A nanobody against the PH domain of Dok-7

This site on the PH domain of Dok-7 from Takifugu rubripes poses a problem of mixed chemistry. Its strands and loops place leucines beside threonines and charged groups, and a binder must cover nonpolar surface while compensating any polar group it removes from water.

Target sequence: SVVVEGYARLRDGKKWKTRWLVLRKPSPVADCLLLLVFKDKSDKVQGNKERLSATLEELCGLEVGPWYEGVAFTLAILCLTQTTLLGFDSKEALLAWDARLRYSLG

Starting nanobody: EVQLVESGGGVVQPGGSLRLSCAASGFTFSEYFMSWVRQAPGKGPEWVSAIQASGDGAYYADSVKGRFTISRDNSKNTLYLQMNSLRPEDTALYYCAKDNSRSEKPLRGHSSQGTLVTVSS

Predicted complex (target, then binder):
């Protein structure tokens, strides 16, 4: 089931890239997240292939902020061996994603 | 080829402090987020902290927030963890990790012996 989806900036090496992101759980009891990355909403809606699919295993937590490379509103999805860094254009969007993810992850 | 060598562990009383170091080689250190992970006896690995490539921002597990400080010196390819107000539950083997991209598999090829921290009276 989808936990949250929408436009967000995704940190990809040295650049922020705006993507339509889908974060979903493979099942209601899963302790991992599936991240699907689409160029835009149209690609997702039309069923086009995602640009990236990743399983975020061994989730350790979520952290709001700090500022990073020109983006004031950041959210880190922390896994044991990797960090997925998201950016938002507003505090409201950041807090909404943070809340939905925290609720779903328990 | 990627090598991470931890040091600075030891035995300390509750309330004490230790500073861990991690010497990195075999990759462009300044381009990667870095993290500390610990493993207590009989438990699975627990993420402790991560730091941005530039060193300008850091993340902490709730259990260590306010007591531990992660830092890095990119000119020396070295990662640090300052641990204050240590508690018996902080007892663990601590090791550093190169933060992988979302598309990479779990950490591989690291000389990950870790450094043992024991907090006991």
């Amino acid at each position: 089931s989808v936990v949250v989806e929408g436009y967000a900036r995704l940190r990809d090496g040295k650049k922020w890239k705006t993507r339509w992101l889908v974060l979903r759980k493979p099942s209601p009891v899963a302790d991992c997240l599936l991240l699907l990355v689409f160029k835009d909403k149209s690609d997702k809606v039309q069923g086009n292939k995602e640009r990236l699919s990743a399983t975020l295993e061994e989730l350790c937590g979520l952290e709001v902020g700090p500022w990073y490379e020109g983006v004031a509103f950041t959210l880190a999805i922390l896994c044991l061996t990797q960090t997925t860094l998201l950016g938002f254009d507003s505090k409201e969007a950041l807090l909404a994603w943070d809340a939905r993810l925290r609720y779903s992850l328990g | 080829e990627v090598q991470l060598v931890e040091s600075g562990g030891g035995v300390v009383q509750p309330g004490g402090s230790l500073r861990l170091s991690c010497a990195a080689s075999g990759f462009t250190f300044s381009e990667y987020f870095m993290s500390w992970v610990r493993q207590a006896p009989g438990k699975g690995p627990e993420w402790v902290s991560a730091i941005q490539a530039s060193g300008d921002g850091a993340y902490y597990a709730d259990s260590v927030k306010g007591r531990f400080t992660i830092s890095r010196d990119n000119s020396k390819n070295t990662l640090y963890l300052q641990m204050n107000s240590l508690r018996p539950e902080d007892t663990a083997l601590y090791y550093c990790a190169k933060d992988n991209s979302r598309s990479e598999k779990p950490l591989r090829g690291h000389s990950s012996q870790g450094t043992l921290v024991t907090v006991s009276s």

All structures, and all verdicts on binding, are computed rather than measured. Each mutant is made from, and compared with, the best design so far. Numbering is sequential along each chain and follows no antibody scheme.

1. Introduced into the binder, D99L/K105G improves predicted affinity. Both positions lie in CDR3, the third binding loop. Asp99 hydrogen-bonds to target Thr83, whereas Leu99 lies against target Thr81 and Gln82. Lys105 has no stable partner, and Gly105 only grazes target Gln82. Binder Asn100 gains a backbone hydrogen bond to target Thr83, suggesting a better-seated loop. Both substitutions are kept.

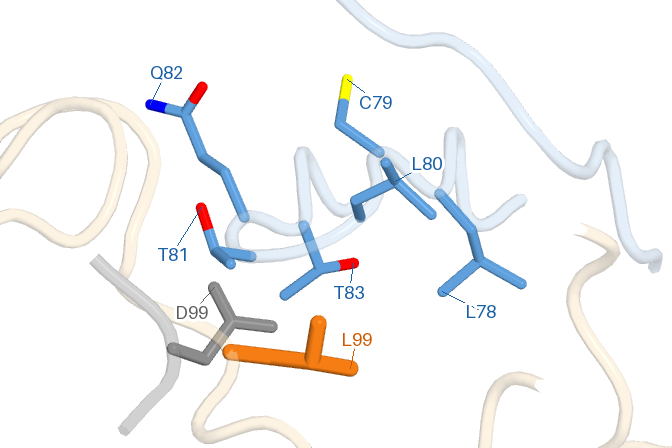
D99L beside target Thr81, Gln82 and Thr83, with the old side chain gray, the new one orange and target residues blue. Each close-up shows one of several predicted models, with close polar atoms joined by dashes; some don't hold up in repeat predictions, and the text doesn't count them.

2. Consider R102S. Predicted affinity is raised greatly. Arg102 forms a salt bridge with target Asp12 and contacts target Leu10, Leu35, Leu52 and Thr84. Serine only brushes this region, but binder Ser103 and Pro106 now reach target Leu52 and Gln82, respectively. A bulky cation among leucines may cost more than its salt bridge repays. Ser102 is kept.

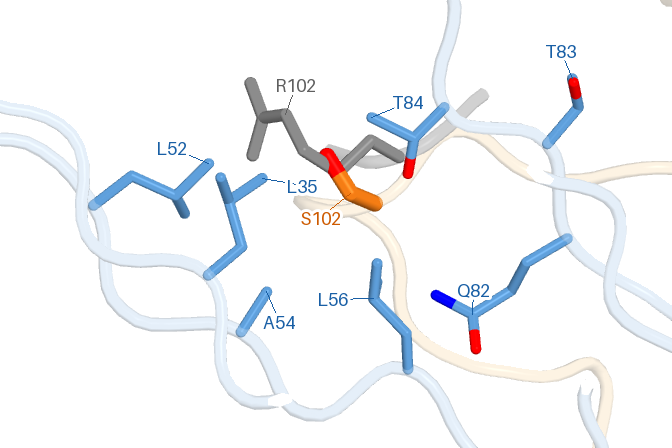
R102S beside target Leu35, Leu52 and Thr84.

3. For Y59W/N100H, we expect much weaker binding. Tyr59, flanking CDR2, spans target Glu63, Pro66 and Ala76; tryptophan retains only the proline. His100 hydrogen-bonds to target Gln82 and keeps asparagine's backbone bond to target Thr83, but loses the one to Thr81. The binder shifts, perhaps to accommodate the larger rings, and neither substitution can be blamed alone.

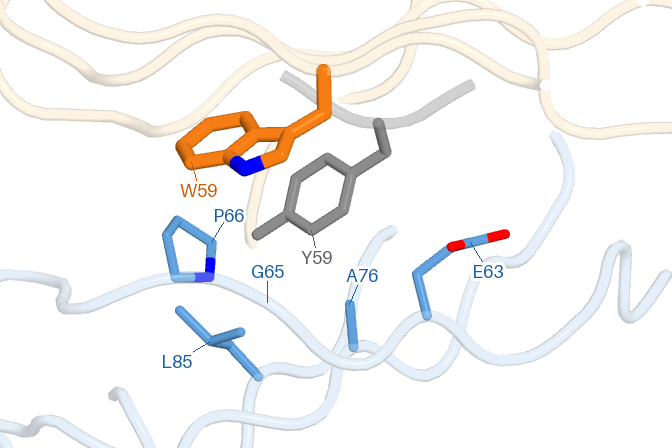
Y59W beside target Glu63, Pro66 and Ala76.

4. As a result of L99D/L107P, much predicted affinity is lost. Asp99 covers target Thr81 through Thr83, as leucine does, and adds hydrogen bonds to the last. In CDR3, Pro107 gives up leucine's packing and backbone bond with target Thr81. Burying a carboxylate may be costly, though this pair does not separate the two effects.

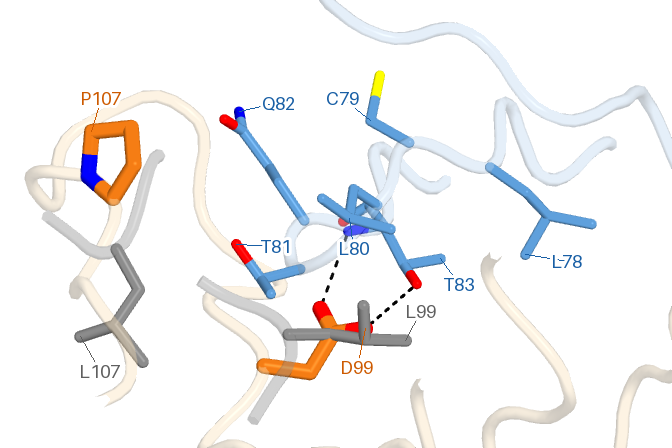
L99D/L107P beside target Thr81, Gln82 and Thr83.

5. With S102P/L107P, the binder's predicted hold tightens. Pro102 rests on target Leu35 and Thr84, which serine only skims, while Pro107 contacts target Thr81 without leucine's backbone bond. Prolines offer compact nonpolar surface and may stiffen CDR3 in a suitable shape. The credit belongs to the pair, and both are kept.

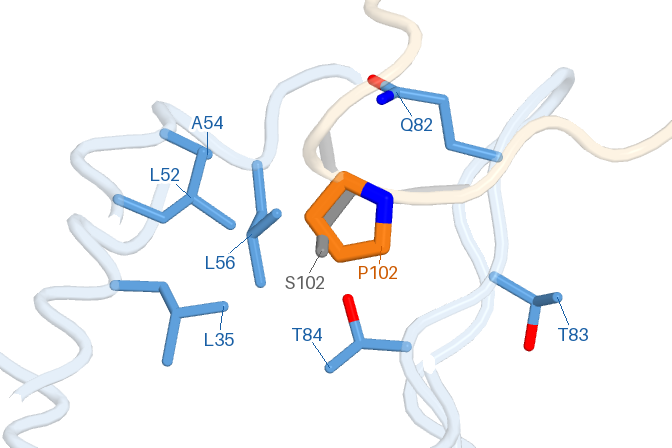
S102P beside target Leu35 and Thr84.

6. Computationally, the binder carrying F33I/L99T binds far less favorably than the best design so far. Phe33 in CDR1 bridges target Tyr68, Thr83 and Leu85, but isoleucine reaches only the threonine. Thr99 loses leucine's contact with that same residue. Both smaller, β-branched side chains probably leave surface uncovered.

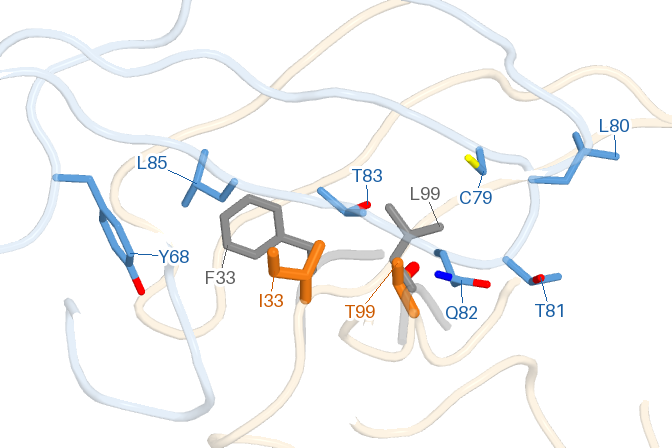
F33I/L99T beside target Tyr68, Thr83 and Leu85.

7. Introduced into the binder, Q52S severely compromises predicted affinity. Gln52 in CDR2 touches target Tyr68 and hydrogen-bonds to the backbone of target Trp67. Serine preserves the first contact but appears too short for the second.

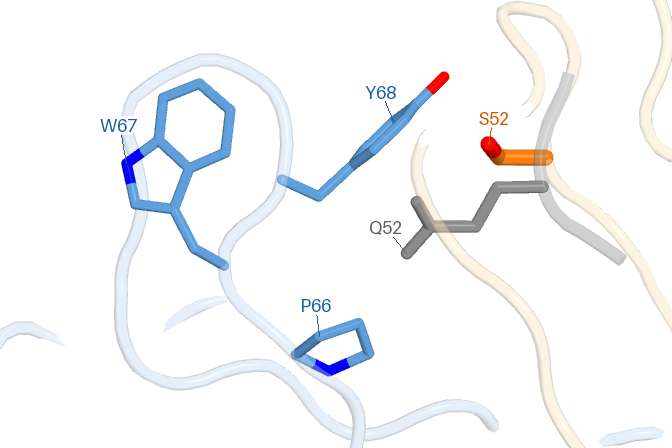
Q52S beside target Pro66, Trp67 and Tyr68.

8. Consider F33W/Y59N. Modelled affinity is lowered sharply. Trp33 exchanges target Tyr68 for Ala76 and Leu78. Asn59 hydrogen-bonds to target Glu63 but abandons tyrosine's contacts with target Gly65, Pro66 and Ala76. Binder Gln52 also loses its hydrogen bond, and the new contacts seem poor compensation.

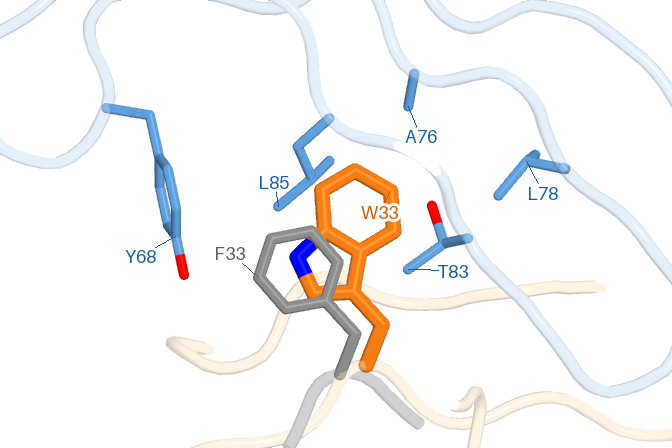
F33W beside target Tyr68, Ala76 and Leu78.

9. For Y59D, we expect binding to be far weaker. Tyrosine covers target Glu63, Gly65, Pro66 and Ala76, whereas the mutant cannot be placed reliably on the target. Loss of the ring and repulsion from the glutamate are plausible causes, without a dependable structure to support them.

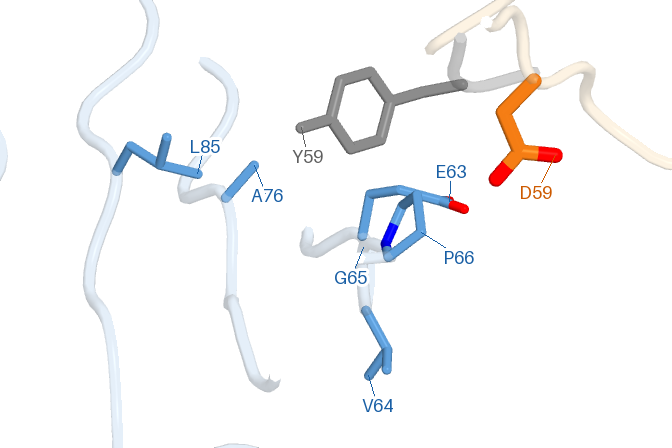
Y59D with target Glu63, Pro66 and Ala76.

10. As a result of L99D/N100G, computed affinity falls steeply. Asp99 trades leucine's packing on target Thr83 for hydrogen bonds. Gly100 keeps asparagine's backbone bond to target Thr81 but loses that to Thr83. Added charge and flexibility may together unsettle the loop.

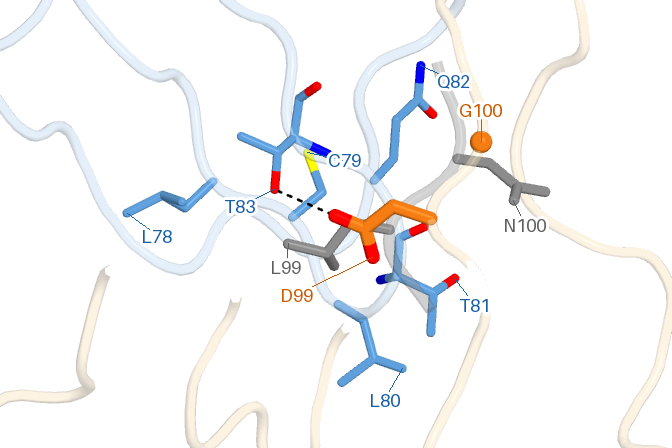
L99D/N100G beside target Thr81, Gln82 and Thr83.

11. With S35F/P107L, the modelled hold loosens greatly. Ser35, at the end of CDR1, lightly touches target Leu80, and Pro107 meets target Thr81; the mutant yields no trustworthy binding geometry. Since earlier designs accommodate Leu107, crowding by Phe35 is the likelier cause.

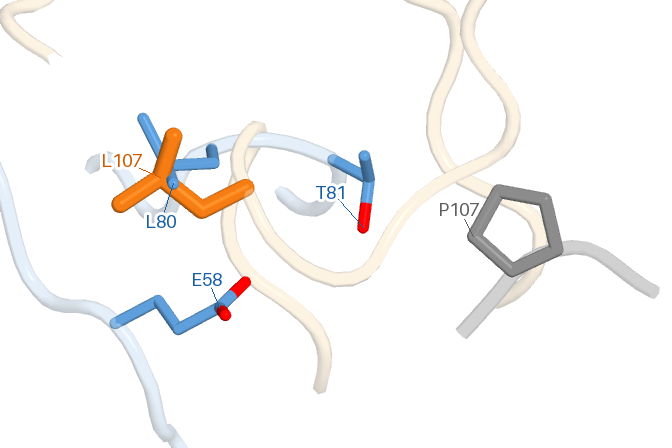
P107L, laid onto the earlier design's pose, beside target Glu58, Leu80 and Thr81.

12. Computationally, F33M/L99D binds much less favorably. Met33 retains target Thr83 but loses the ring's contacts with target Tyr68 and Leu85. Asp99 hydrogen-bonds to target Thr83 while leaving Thr81, which also loses its backbone bond to binder Asn100. Either substitution could contribute.

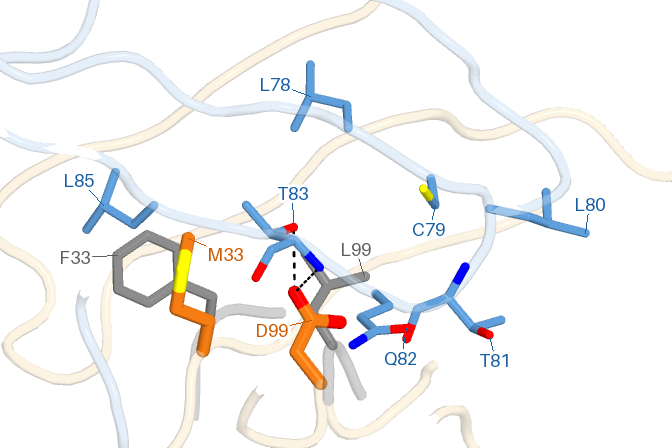
F33M/L99D beside target Thr81, Thr83 and Leu85.

13. Introduced alone, L99D badly compromises predicted affinity. Aspartate again hydrogen-bonds to target Thr83, but leucine's contact with target Thr81 disappears, as does the backbone bond between binder Asn100 and target Thr83. This isolates position 99: the new bonds probably fail to repay dehydrating a carboxylate and disturbing the backbone pairing.

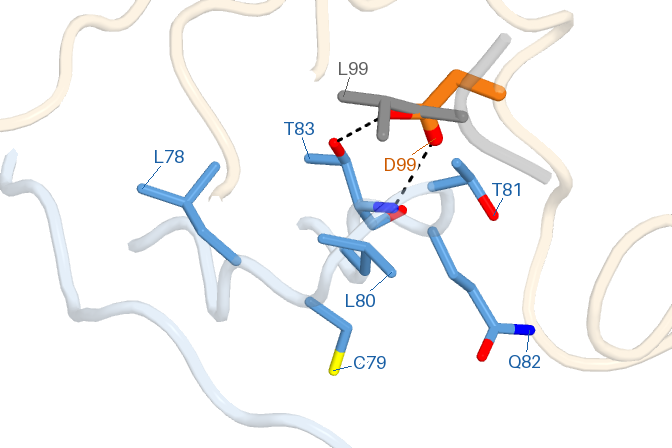
L99D beside target Thr81, Gln82 and Thr83.

14. Consider Q52S/L99D. Expected affinity is greatly lowered. Ser52 loses the hydrogen bond to target Trp67, Asp99 replaces packing on target Thr83 with hydrogen bonds, and binder Tyr59 leaves target Gly65 and Pro66. Each substitution is unfavorable alone, and neither rescues the other.

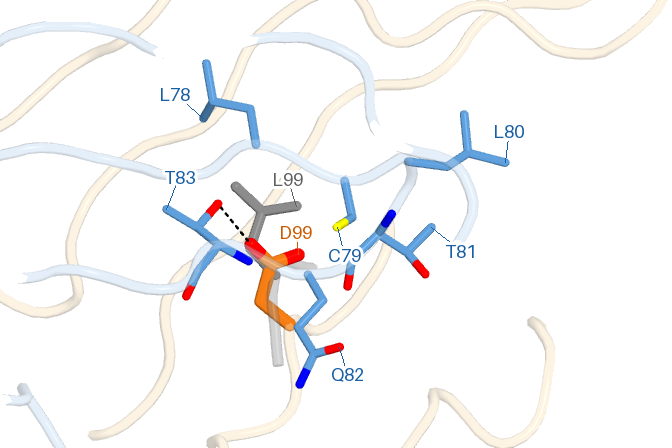
L99D beside target Leu78 through Thr83.

15. For S101L, we expect stronger binding than for the best design so far. Ser101 in CDR3 makes a backbone hydrogen bond to target Gln82; leucine instead lies against Asp12 in a target loop. Binder Glu31 and Tyr59 lose some packing. Leucine may cover more surface, but the contacts do not clearly explain the gain. Leu101 is kept.

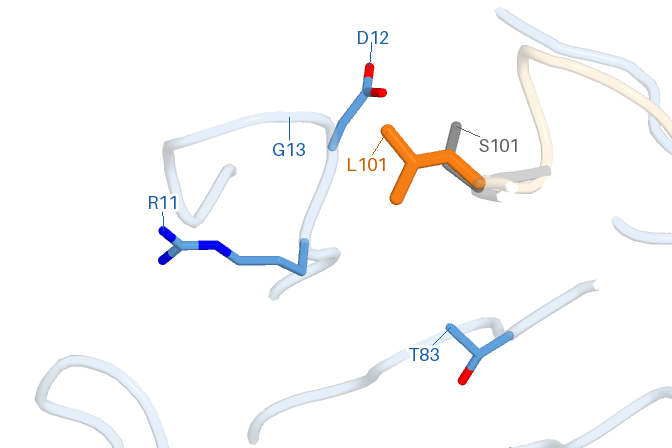
S101L beside target Arg11, Asp12 and Gly13.

16. As a result of N100D, predicted affinity is reduced. Both residues pair their backbone with target Thr81 and Thr83, so the contacts offer no explanation. The greater cost of dehydrating a charged side chain is one possibility.

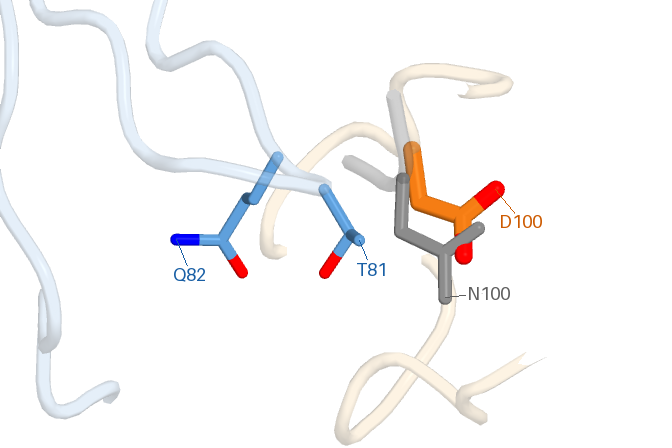
N100D beside target Thr81 and Gln82.

17. With Y59L/L101Q, the predicted hold loosens sharply. Leu59 touches target Leu78 in place of Glu63, Pro66 and Ala76. Gln101 stays against target Asp12 and adds a hydrogen bond to the backbone of target Gly13, while binder Gln52 loses its own. Removing the tyrosine is a plausible cause, though not isolated here.

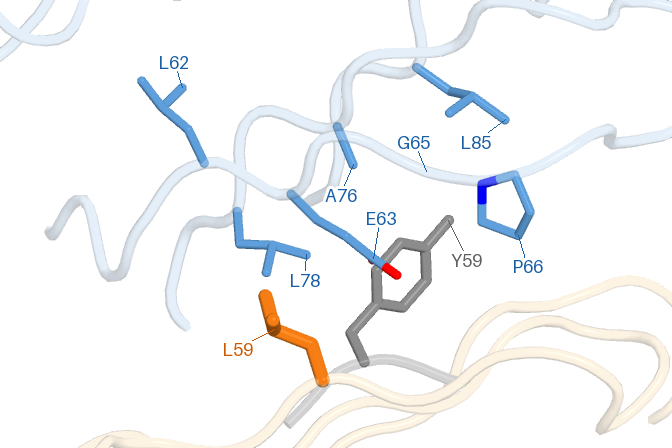
Y59L beside target Glu63, Pro66 and Leu78.

18. Computationally, the binder carrying L99Y/P106S binds far less favorably. Tyr99 adds target Leu78 and Leu80 to leucine's contacts. Ser106, like proline, scarcely meets the target, and binder Ser103 leaves target Leu52. An oversized ring or a slacker CDR3 could outweigh the extra packing.

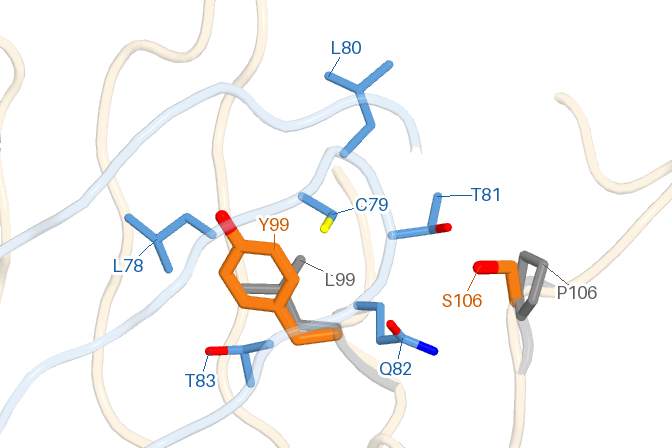
L99Y/P106S beside target Leu78, Leu80 and Gln82.

The best design overall is mutant 15, which carries D99L/S101L/R102P/K105G/L107P relative to the start. It is predicted to bind far better, with a confidently modelled interface.

Final nanobody: EVQLVESGGGVVQPGGSLRLSCAASGFTFSEYFMSWVRQAPGKGPEWVSAIQASGDGAYYADSVKGRFTISRDNSKNTLYLQMNSLRPEDTALYYCAKLNLPSEGPPRGHSSQGTLVTVSS

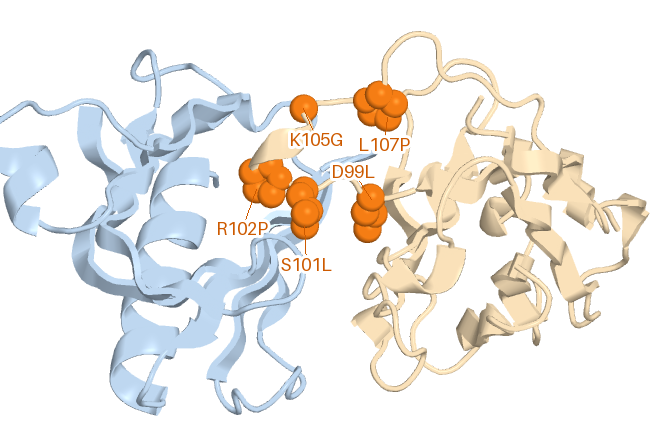
The final complex, with the target pale blue, the binder pale orange and side chains that differ from the start as orange spheres.

The predictions favor a CDR3 that pairs its backbone with target Thr81 and Thr83 through a neutral Asn100 and surrounds that pairing with nonpolar side chains. Leucine suits binder positions 99 and 101, and a small, uncharged residue suits 102, beside the target's leucines. Pro102, Gly105 and Pro107 are supported only in combination with other substitutions.

Elsewhere on the binder, they favor Gln52 for its reach to the backbone of target Trp67, and Tyr59 across target Glu63, Pro66 and Ala76. Phe33 also appears well matched, although it is never varied alone. Binder framework residues Val37, Pro45 and Trp47 cover the patch around target Leu78 and Leu80 and remain untested.

The predictions disfavor aspartate at binder positions 59, 99 and 100, arginine at 102, serine at 52, and probably bulk at 35. Extra polar contacts are a poor guide on their own: a salt bridge between binder Lys65 and target Glu63 recurs in mutants predicted to bind much more weakly.